# Side-chain replacements in an antibody Fv against a transposase helix-turn-helix protein

An arginine in a helix near the target's N terminus marks this site, with light-chain residues of the starting antibody gathered around it. The target is a transposase helix-turn-helix domain-containing protein, and the site also presents tyrosines, glutamates and a lysine.

Target sequence: MRSIPEQRIAEFQEQDYQLYFGISKLEFDRMLKALHEAYRQEHKRKTRFTKISMMDILILTLIYRYEYRTMESIAKEYEVSLDTIADNIHWVERTLLNADILQTSVTCVYKTN

Starting Fv: VH: QVQLQESGPGLVKPSETLSLTCTVSGFSGGNNLLHWVRQAPGKGLEWLGVINSRGATSYNTPFTSRLTISVDTSKNQFSLKLSSVTAADTAVYYCARTDGNGNYHWGQGTLVTVSS VL: EIVLTQSPDFQSVTPKEKVTITCRASQSVGKSFHWYQQKPDQSPKLLIKHADELLSGIPSRFSGSGSGTDFTLTINSLEAEDAATYYCQQDLLGTLTFGQGTKLEIK

Computed backbone of the complex, before any changes:
């Protein structure tokens, strides 16, 4: 079943990525690819994958960091526990750092080049 | 306490540009979203678009060719321009600000009439 | 695009009775869903956020429930001052859609 944010993001234009995530679509796709690669190597994360898709985990991490939304608000939106949201956000941040996508002077990958 | 005030001309001629300003006073910390919503007389609420404090926008599909939303952060002012108006654009126009956590603060609204 | 459909469009109700208004979303919105009250010549007033969180200052006779696609606003003992138009709203990923409204009148 397609997740709620995946249905919405299918309609996104480049400007929507800037508005909601503060990054380009190209950068979003690079992050998503890195998360899929890391998950494939770990494959012990099946439980999280079955409840929240990899795309959803990226989206909620970006709205948390860019929009300064609380984890509680995100948990209500995704109808999952607060601990689940926190674990997924931390996994994404760690994964992107390890893949050298979160480089140098940014805590979020978007820079106005 | 956050307060929003819409201002602009109450009468606009057909084919001209409707121009409104929303002034936000009080606390406005964080990366909040400012929406424009309108309500034609006797009708429901219609979302027009949204802007963040950095100037990035998204517009409701029917308005993408006619609508411009902008921000002047030095004045805490948000602007709406709707070009090529017709009588169908007669409505009360609202600005509304959200903290992204379900809280919305609305202005009082301003009626704009499109008439010769 | 997420369409919200409210039911009923209009209801005339005796004071002290229970009122139920429903809203259905064309796609799941989780709990990114809110209820508003609007009286004539006033801006919309937020009653309930995240489907079931009653805002401060809103009487306890109001309640909300639901998640995903099916949502309900309940007024357990209608007061005369509750005569108004009620709107549902979704804000999943920051874009807004409103239901068409439900007008409540007092008999």
């Amino acid at each position: 079943m397609r997740s709620i944010p995946e249905q919405r993001i299918a309609e996104f234009q480049e400007q929507d990525y800037q508005l909601y995530f503060g990054i380009s679509k190209l950068e979003f796709d690079r992050m998503l690819k890195a998360l899929h690669e890391a998950y494939r190597q770990e494959h012990k994360r099946k439980t999280r994958f079955t409840k929240i898709s990899m795309m959803d985990i990226l989206i909620l991490t970006l709205i948390y960091r860019y929009e300064y939304r609380t984890m509680e608000s995100i948990a209500k939106e995704y109808e999952v526990s607060l601990d689940t949201i926190a674990d997924n956000i931390h996994w994404v941040e760690r994964t992107l750092l390890n893949a050298d996508i979160l480089q140098t002077s940014v805590t979020c990958v978007y820079k106005t080049n | 306490q956050v307060q929003l005030q819409e201002s602009g001309p109450g009468l606009v001629k057909p084919s001209e540009t409707l121009s409104l300003t929303c002034t936000v006073s009080g606390f406005s910390g964080g990366n909040n979203l400012l929406h424009w919503v309108r309500q034609a007389p006797g009708k429901g609420l219609e979302w027009l678009g949204v802007i963040n404090s950095r100037g990035a926008t998204s517009y409701n599909t029917p308005f993408t060719s006619r609508l411009t939303i902008s921000v002047d952060t030095s004045k805490n002012q948000f602007s709406l321009k709707l070009s090529s108006v017709t009588a169908a654009d007669t409505a009360v126009y609202y600005c509304a600000r959200t903290d992204g956590n379900g809280n919305y603060h609305w202005g009082q609204g301003t009626l704009v009439t499109v008439s010769s | 695009e997420i369409v919200l459909t409210q039911s009923p469009d209009f209801q005339s109700v005796t004071p002290k009775e229970k009122v139920t208004i429903t809203c259905r979303a064309s796609q799941s919105v989780g709990k990114s869903f809110h209820w508003y009250q609007q009286k004539p010549d006033q801006s919309p007033k937020l009653l309930i956020k995240h489907a079931d969180e009653l805002l401060s200052g809103i009487p306890s006779r109001f309640s909300g429930s639901g998640s995903g696609t099916d949502f309900t606003l309940t007024i357990n003992s209608l007061e005369a001052e509750d005569a108004a138009t009620y709107y549902c709203q979704q804000d999943l990923l920051g874009t807004l859609t409103f239901g068409q409204g439900t007008k409540l009148e007092i008999k």

Numbering runs sequentially along each chain. Each mutant is compared with the baseline, the best design up to that point. All structures are predicted, and every effect reflects a model's assessment of the interface rather than a measurement.

## Mutant 1

Heavy-chain Arg54Val with light-chain Gly30Lys, Lys31Ser and Ser32Lys is strongly disfavored by the calculation. No reliable complex emerges. In the baseline, heavy-chain Arg54 lies against target Tyr66 and hydrogen-bonds to it. Valine probably cannot fill that role, but no replacement is tested alone here.

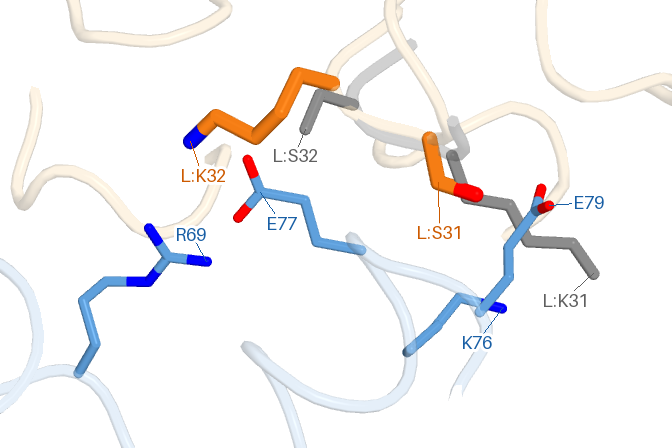
Light-chain Ser32Lys and Lys31Ser (old side chains gray, new orange) with target Arg69, Lys76, Glu77 and Glu79 (blue). The close-ups each come from a single predicted structure, whose polar contacts are dashed; the description keeps to bonds found in a majority of the models.

## Mutant 2

Heavy-chain Ile51Pro scores far below the baseline. This CDR-H2 isoleucine only grazes target Leu19, yet the mutant cannot be placed with confidence. Proline may distort the backbone that positions the neighboring contact residues.

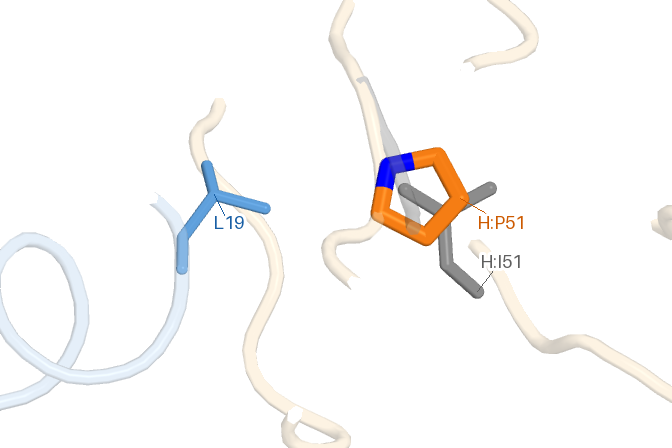
Heavy-chain Ile51Pro near target Leu19, overlaid on the earlier pose.

## Mutant 3

With heavy-chain Asn52Thr and Asn101Ser plus light-chain Lys31Arg and Gly94Asp, the modelled interface deteriorates sharply. Heavy-chain Asn52 normally hydrogen-bonds to the backbone of target Leu19, which threonine may not reach. Without a dependable structure, the cause remains open.

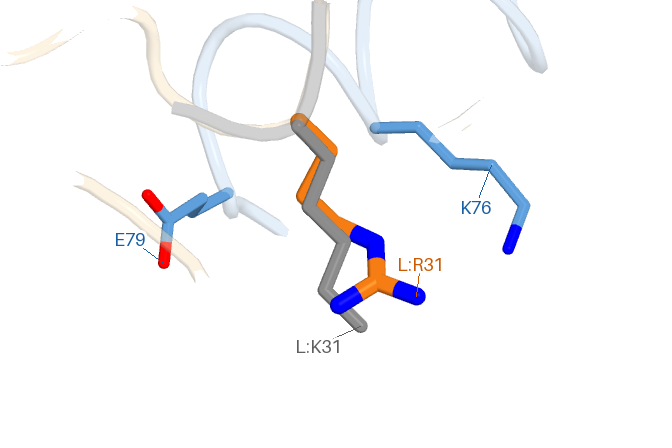
Light-chain Lys31Arg near target Lys76 and Glu79, overlaid on the earlier pose.

## Mutant 4

Light-chain Thr95Leu greatly underperforms in silico. The CDR-L3 threonine hydrogen-bonds to target Arg8 and rests against target Tyr20, whereas the mutant has no convincing placement. Leucine is larger and lacks the hydroxyl, suggesting that this position needs a small polar side chain.

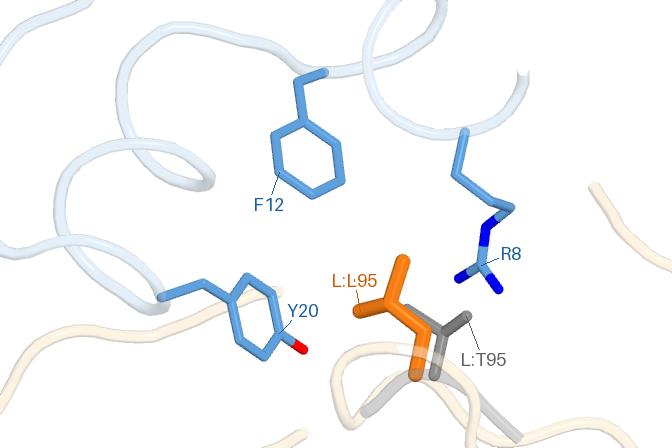
Light-chain Thr95Leu with target Arg8, Phe12 and Tyr20.

## Mutant 5

Heavy-chain Asn31Lys, Asn52Met and Asn101Leu with light-chain Ser28Trp are computed to be highly unfavorable. The arrangement of the complex becomes uncertain. Heavy-chain Asn31 and Asn52 ordinarily hydrogen-bond to the target backbone at Tyr66 and Leu19, respectively, so losing their compact amides may contribute.

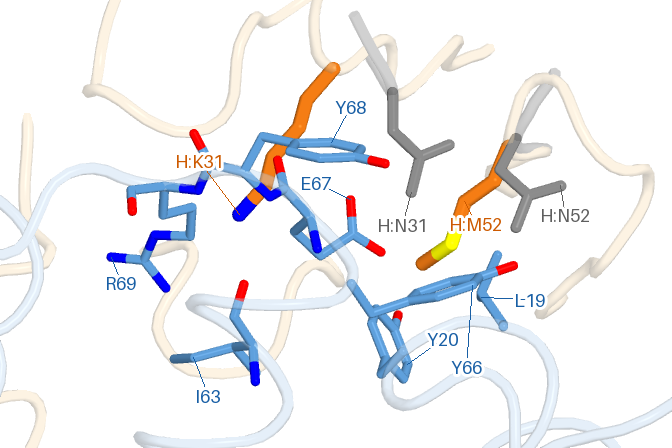
Heavy-chain Asn31Lys and Asn52Met near target Leu19, Tyr66 and Glu67, overlaid on the earlier pose.

## Mutant 6

With heavy-chain Asn32Tyr, the modelled interface improves greatly, and this mutant becomes the baseline. Neither side chain holds a steady target contact, so the effect is probably indirect, perhaps through the shape of CDR-H1. Elsewhere, heavy-chain Asn101 gains a hydrogen bond to the backbone of target Thr70. Light-chain Lys31 gains a backbone-to-backbone hydrogen bond with target Glu77 and settles against target Glu79.

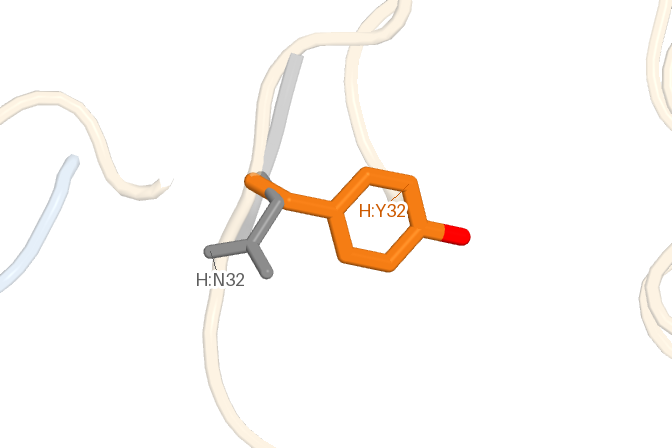
Heavy-chain Asn32Tyr, with no target residue close enough to draw.

## Mutant 7

Light-chain Asp52Tyr scores far below the new baseline. The CDR-L2 aspartate forms a salt bridge with target Lys76, whereas tyrosine finds no lasting partner. Light-chain Lys31 also stops resting on that lysine, and heavy-chain Asn101 loses its bond to target Thr70. A small acid apparently suits this position better than a bulky ring, although the bridge alone may not explain the difference.

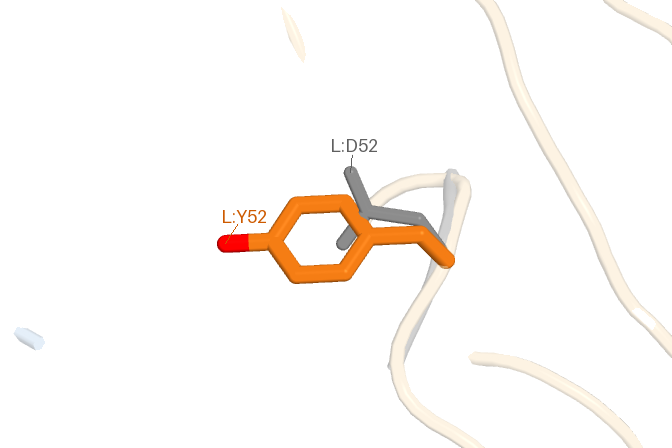
Light-chain Asp52Tyr, with the old binder overlaid on the new pose and no target residue in range.

## Mutant 8

Heavy-chain Asn31Pro and Arg54Lys with light-chain Lys31Phe and Gly94Met are heavily disfavored by the calculation. The proline loses the hydrogen bond to the backbone of target Tyr66, and heavy-chain Lys54 leaves that tyrosine for a salt bridge with target Glu67. Light-chain Phe31 keeps much the same partners, while light-chain Met94 meets target Tyr20 and Tyr68. The antibody shifts, and the new contacts seemingly fail to offset the lost hydrogen bonds.

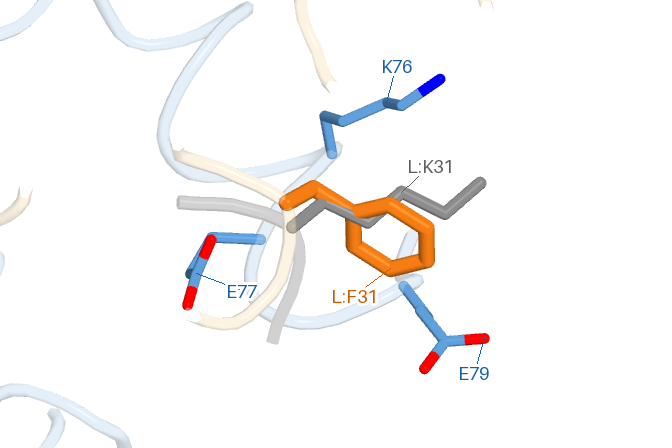
Light-chain Lys31Phe with target Lys76, Glu77 and Glu79.

## Mutant 9

Light-chain Asp91Ser scores about level with the baseline and is not carried forward. Serine removes a negative charge close to target Glu77, and heavy-chain Leu33 gains contact with target Leu19 and Tyr20. The loss of heavy-chain hydrogen bonds to target Asp16, Arg69 and Thr70 may cancel these gains.

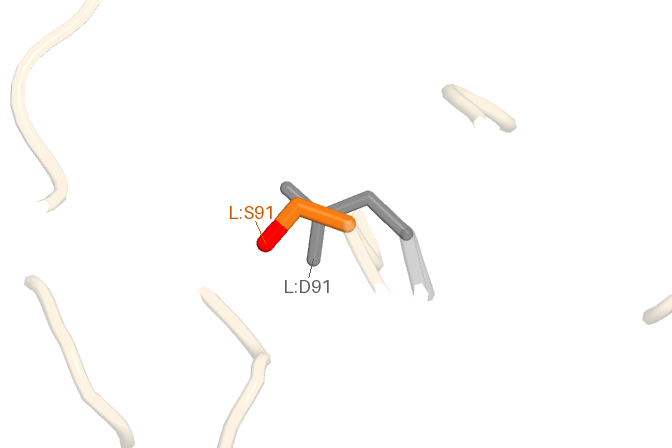
Light-chain Asp91Ser, with no target residue near enough to show.

## Mutant 10

Heavy-chain Leu33Thr with light-chain Gln27Leu, Ser28Thr and Asp52Ser underperforms severely in silico. Light-chain Thr28 sits more closely against target Ile4, but heavy-chain Thr33 gives up marginal contact with target Leu19 and Tyr20. Light-chain Ser52 cannot form the salt bridge with target Lys76, echoing mutant 7 without isolating the cause.

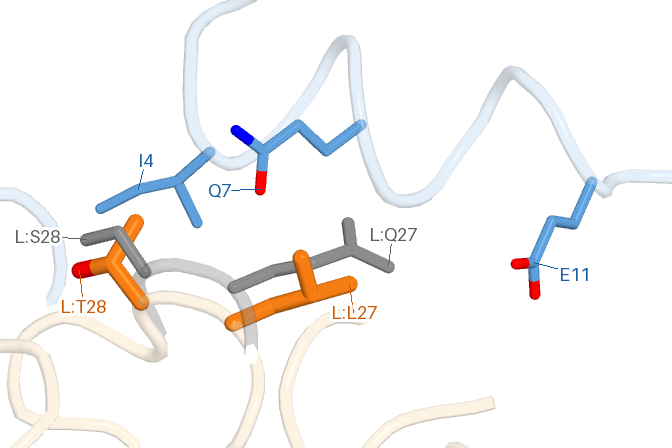
Light-chain Ser28Thr and Gln27Leu with target Ile4, Gln7 and Glu11.

## Mutant 11

Light-chain Val29Asp is computed to be very unfavorable. Both side chains only skim the target around Ile4, yet the antibody moves and CDR-H3 loses hydrogen bonds to target Arg69, Thr70 and Ser73. Valine may support CDR-L1 from within, a role poorly suited to a charged group.

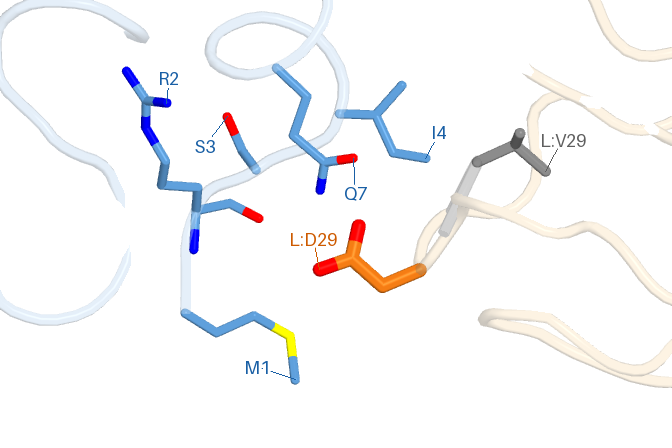
Light-chain Val29Asp near target Met1, Arg2 and Ile4, with the old binder overlaid on the new pose.

## Mutant 12

Heavy-chain Leu33Glu and Gly100Glu with light-chain Ser28Phe and His50Phe score far below the baseline. No trustworthy complex is available to apportion the effect. Phenylalanine cannot reproduce the hydrogen bond from light-chain His50 to target Glu77, and a side chain at heavy-chain Gly100 might disturb its backbone bond to target Arg69.

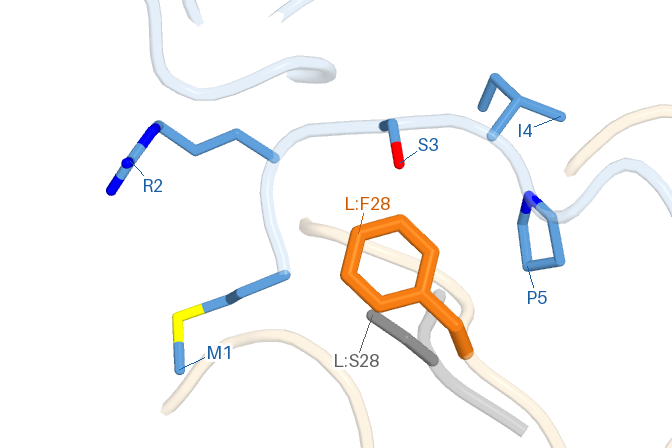
Light-chain Ser28Phe with target Met1 through Pro5.

## Mutant 13

With heavy-chain Arg54Ser alone, the modelled interface deteriorates steeply. Arginine lies against target Tyr66 and hydrogen-bonds to it, whereas serine scarcely reaches it. CDR-L3 also loses contacts with target Tyr20 and Tyr78. Together with the valine and lysine variants, this suggests that arginine's length and flat guanidinium group suit the aromatic surface.

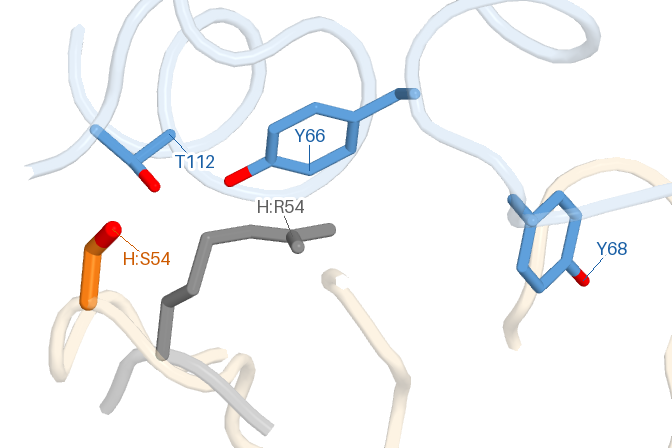
Heavy-chain Arg54Ser with target Tyr66, Tyr68 and Thr112.

## Mutant 14

Heavy-chain Gly29Ser, Thr57Ala and Thr98Arg with light-chain Thr95Ser are favored by the calculation, and all enter the baseline. Unlike the threonine it replaces, heavy-chain Arg98 reaches the target from CDR-H3. It forms a salt bridge with target Glu77, hydrogen-bonds to target Ser73 and lies against target Arg69 despite their like charges. Light-chain Ser95 retains the hydroxyl and the bond to target Arg8, while the other replaced positions make little or no contact. The new arginine is a plausible contributor, but its effect is not isolated.

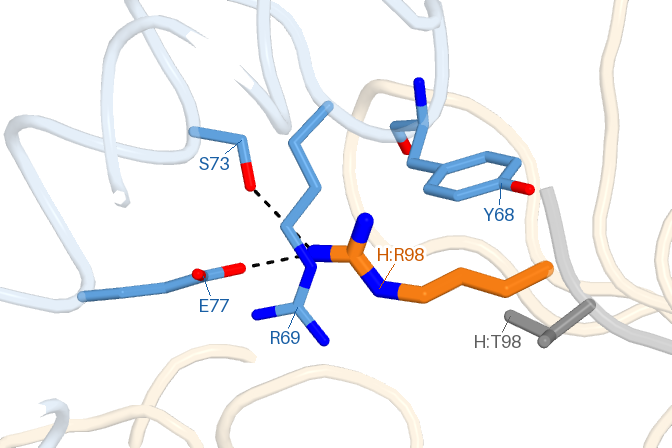
Heavy-chain Thr98Arg with target Tyr68, Arg69, Ser73 and Glu77.

## Mutant 15

Heavy-chain Leu34Ser with light-chain Gly30Leu, Glu53Tyr and Asp91Ser outperforms the baseline in silico and replaces it. Light-chain Leu30 lays nonpolar surface against target Arg2 and Tyr78, where glycine offers no side chain. Light-chain Ser91 removes the like charge near target Glu77, light-chain Tyr53 forfeits a salt bridge with target Lys76, and heavy-chain Ser34 has no steady target partner.

Elsewhere, heavy-chain Tyr32 now meets target Tyr68, and heavy-chain Arg98 pairs with target Glu67 while releasing target Ser73. Heavy-chain Arg54 stays against target Tyr66 without its hydrogen bond. Added packing and reduced repulsion may both help, though the credit belongs to the set.

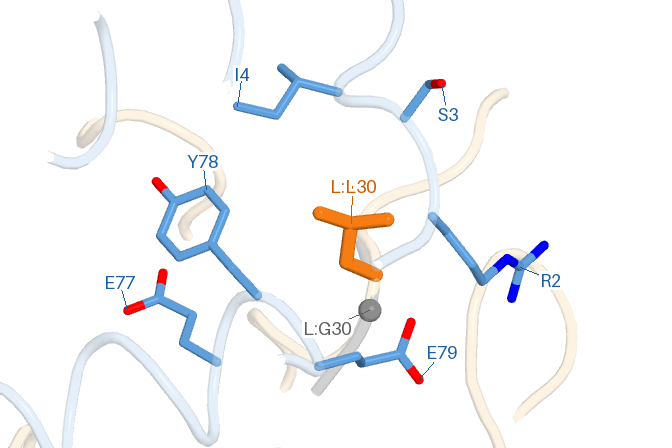
Light-chain Gly30Leu with target Arg2, Ile4, Glu77 and Tyr78.

## Mutant 16

Light-chain Ser32Asn is computed to be roughly neutral, so the baseline stands. Serine hydrogen-bonds to target Glu77, whereas asparagine bonds to that residue's backbone and also touches target Tyr78. Light-chain His50 gains a bond to target Glu77, but light-chain Asp52 loses its salt bridge with target Lys76. The exchanges appear to balance.

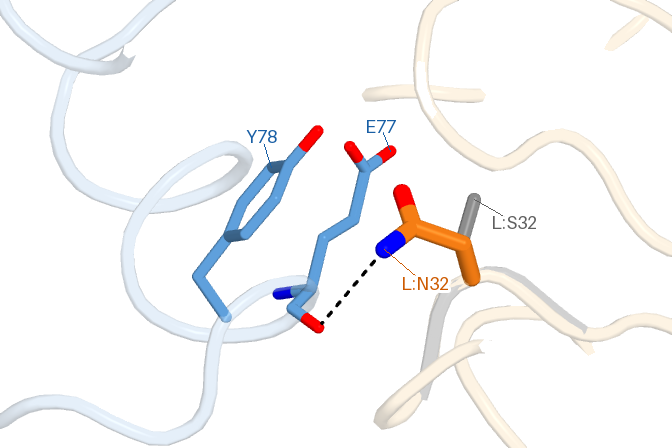
Light-chain Ser32Asn with target Glu77 and Tyr78.

## Mutant 17

Heavy-chain Tyr32Leu and Arg98Leu with light-chain Leu30Phe and Ser95Thr are strongly disfavored by the calculation. The new leucines give up the ring contact with target Tyr68 and the salt bridge with target Glu67. Light-chain Phe30 still reaches target Tyr78, while light-chain Thr95 rests on target Tyr20 without bonding to target Arg8. Earlier baselines tolerate that threonine, so the heavy-chain losses are a likelier, though unproven, explanation.

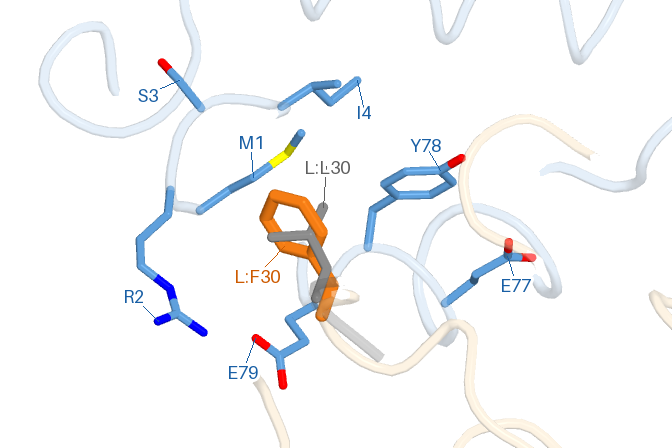
Light-chain Leu30Phe with target Arg2, Ile4 and Tyr78.

## What the predictions favor

The best design is mutant 15, which scores far above the starting Fv and has a confidently predicted interface. It carries heavy-chain Gly29Ser, Asn32Tyr, Leu34Ser, Thr57Ala and Thr98Arg, with light-chain Gly30Leu, Glu53Tyr, Asp91Ser and Thr95Ser.

Final Fv: VH: QVQLQESGPGLVKPSETLSLTCTVSGFSSGNYLSHWVRQAPGKGLEWLGVINSRGAASYNTPFTSRLTISVDTSKNQFSLKLSSVTAADTAVYYCARRDGNGNYHWGQGTLVTVSS VL: EIVLTQSPDFQSVTPKEKVTITCRASQSVLKSFHWYQQKPDQSPKLLIKHADYLLSGIPSRFSGSGSGTDFTLTINSLEAEDAATYYCQQSLLGSLTFGQGTKLEIK

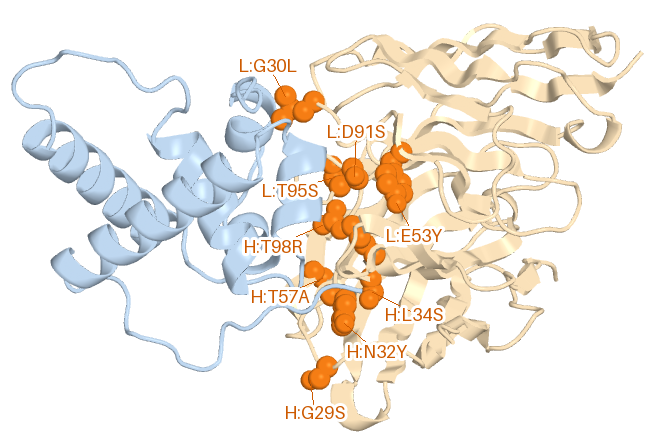
The final complex, with the target pale blue, the binder pale orange and side chains that differ from the start as orange spheres.

On the heavy chain, the predictions favor tyrosine at position 32 and arginine at 54, each supported by a single replacement. In the final model they lie against target Tyr68 and Tyr66, respectively. Combined replacements suggest keeping asparagines at heavy-chain 31 and 52 to bond with the target backbone, and arginine at 98 to reach a target glutamate.

On the light chain, they favor a small hydroxyl side chain at 95 for target Arg8 and aspartate at 52 near target Lys76, although that salt bridge is not always essential. Light-chain leucines at 30, 92 and 93 cover target Tyr78 and the target's N-terminal region, but their individual contributions are untested.

The calculations argue against proline at heavy-chain 51, aspartate at light-chain 29, leucine at light-chain 95, tyrosine at light-chain 52 and shortening heavy-chain Arg54. The first two positions hardly contact the target, suggesting that residues supporting the loops need as much care as those forming the interface.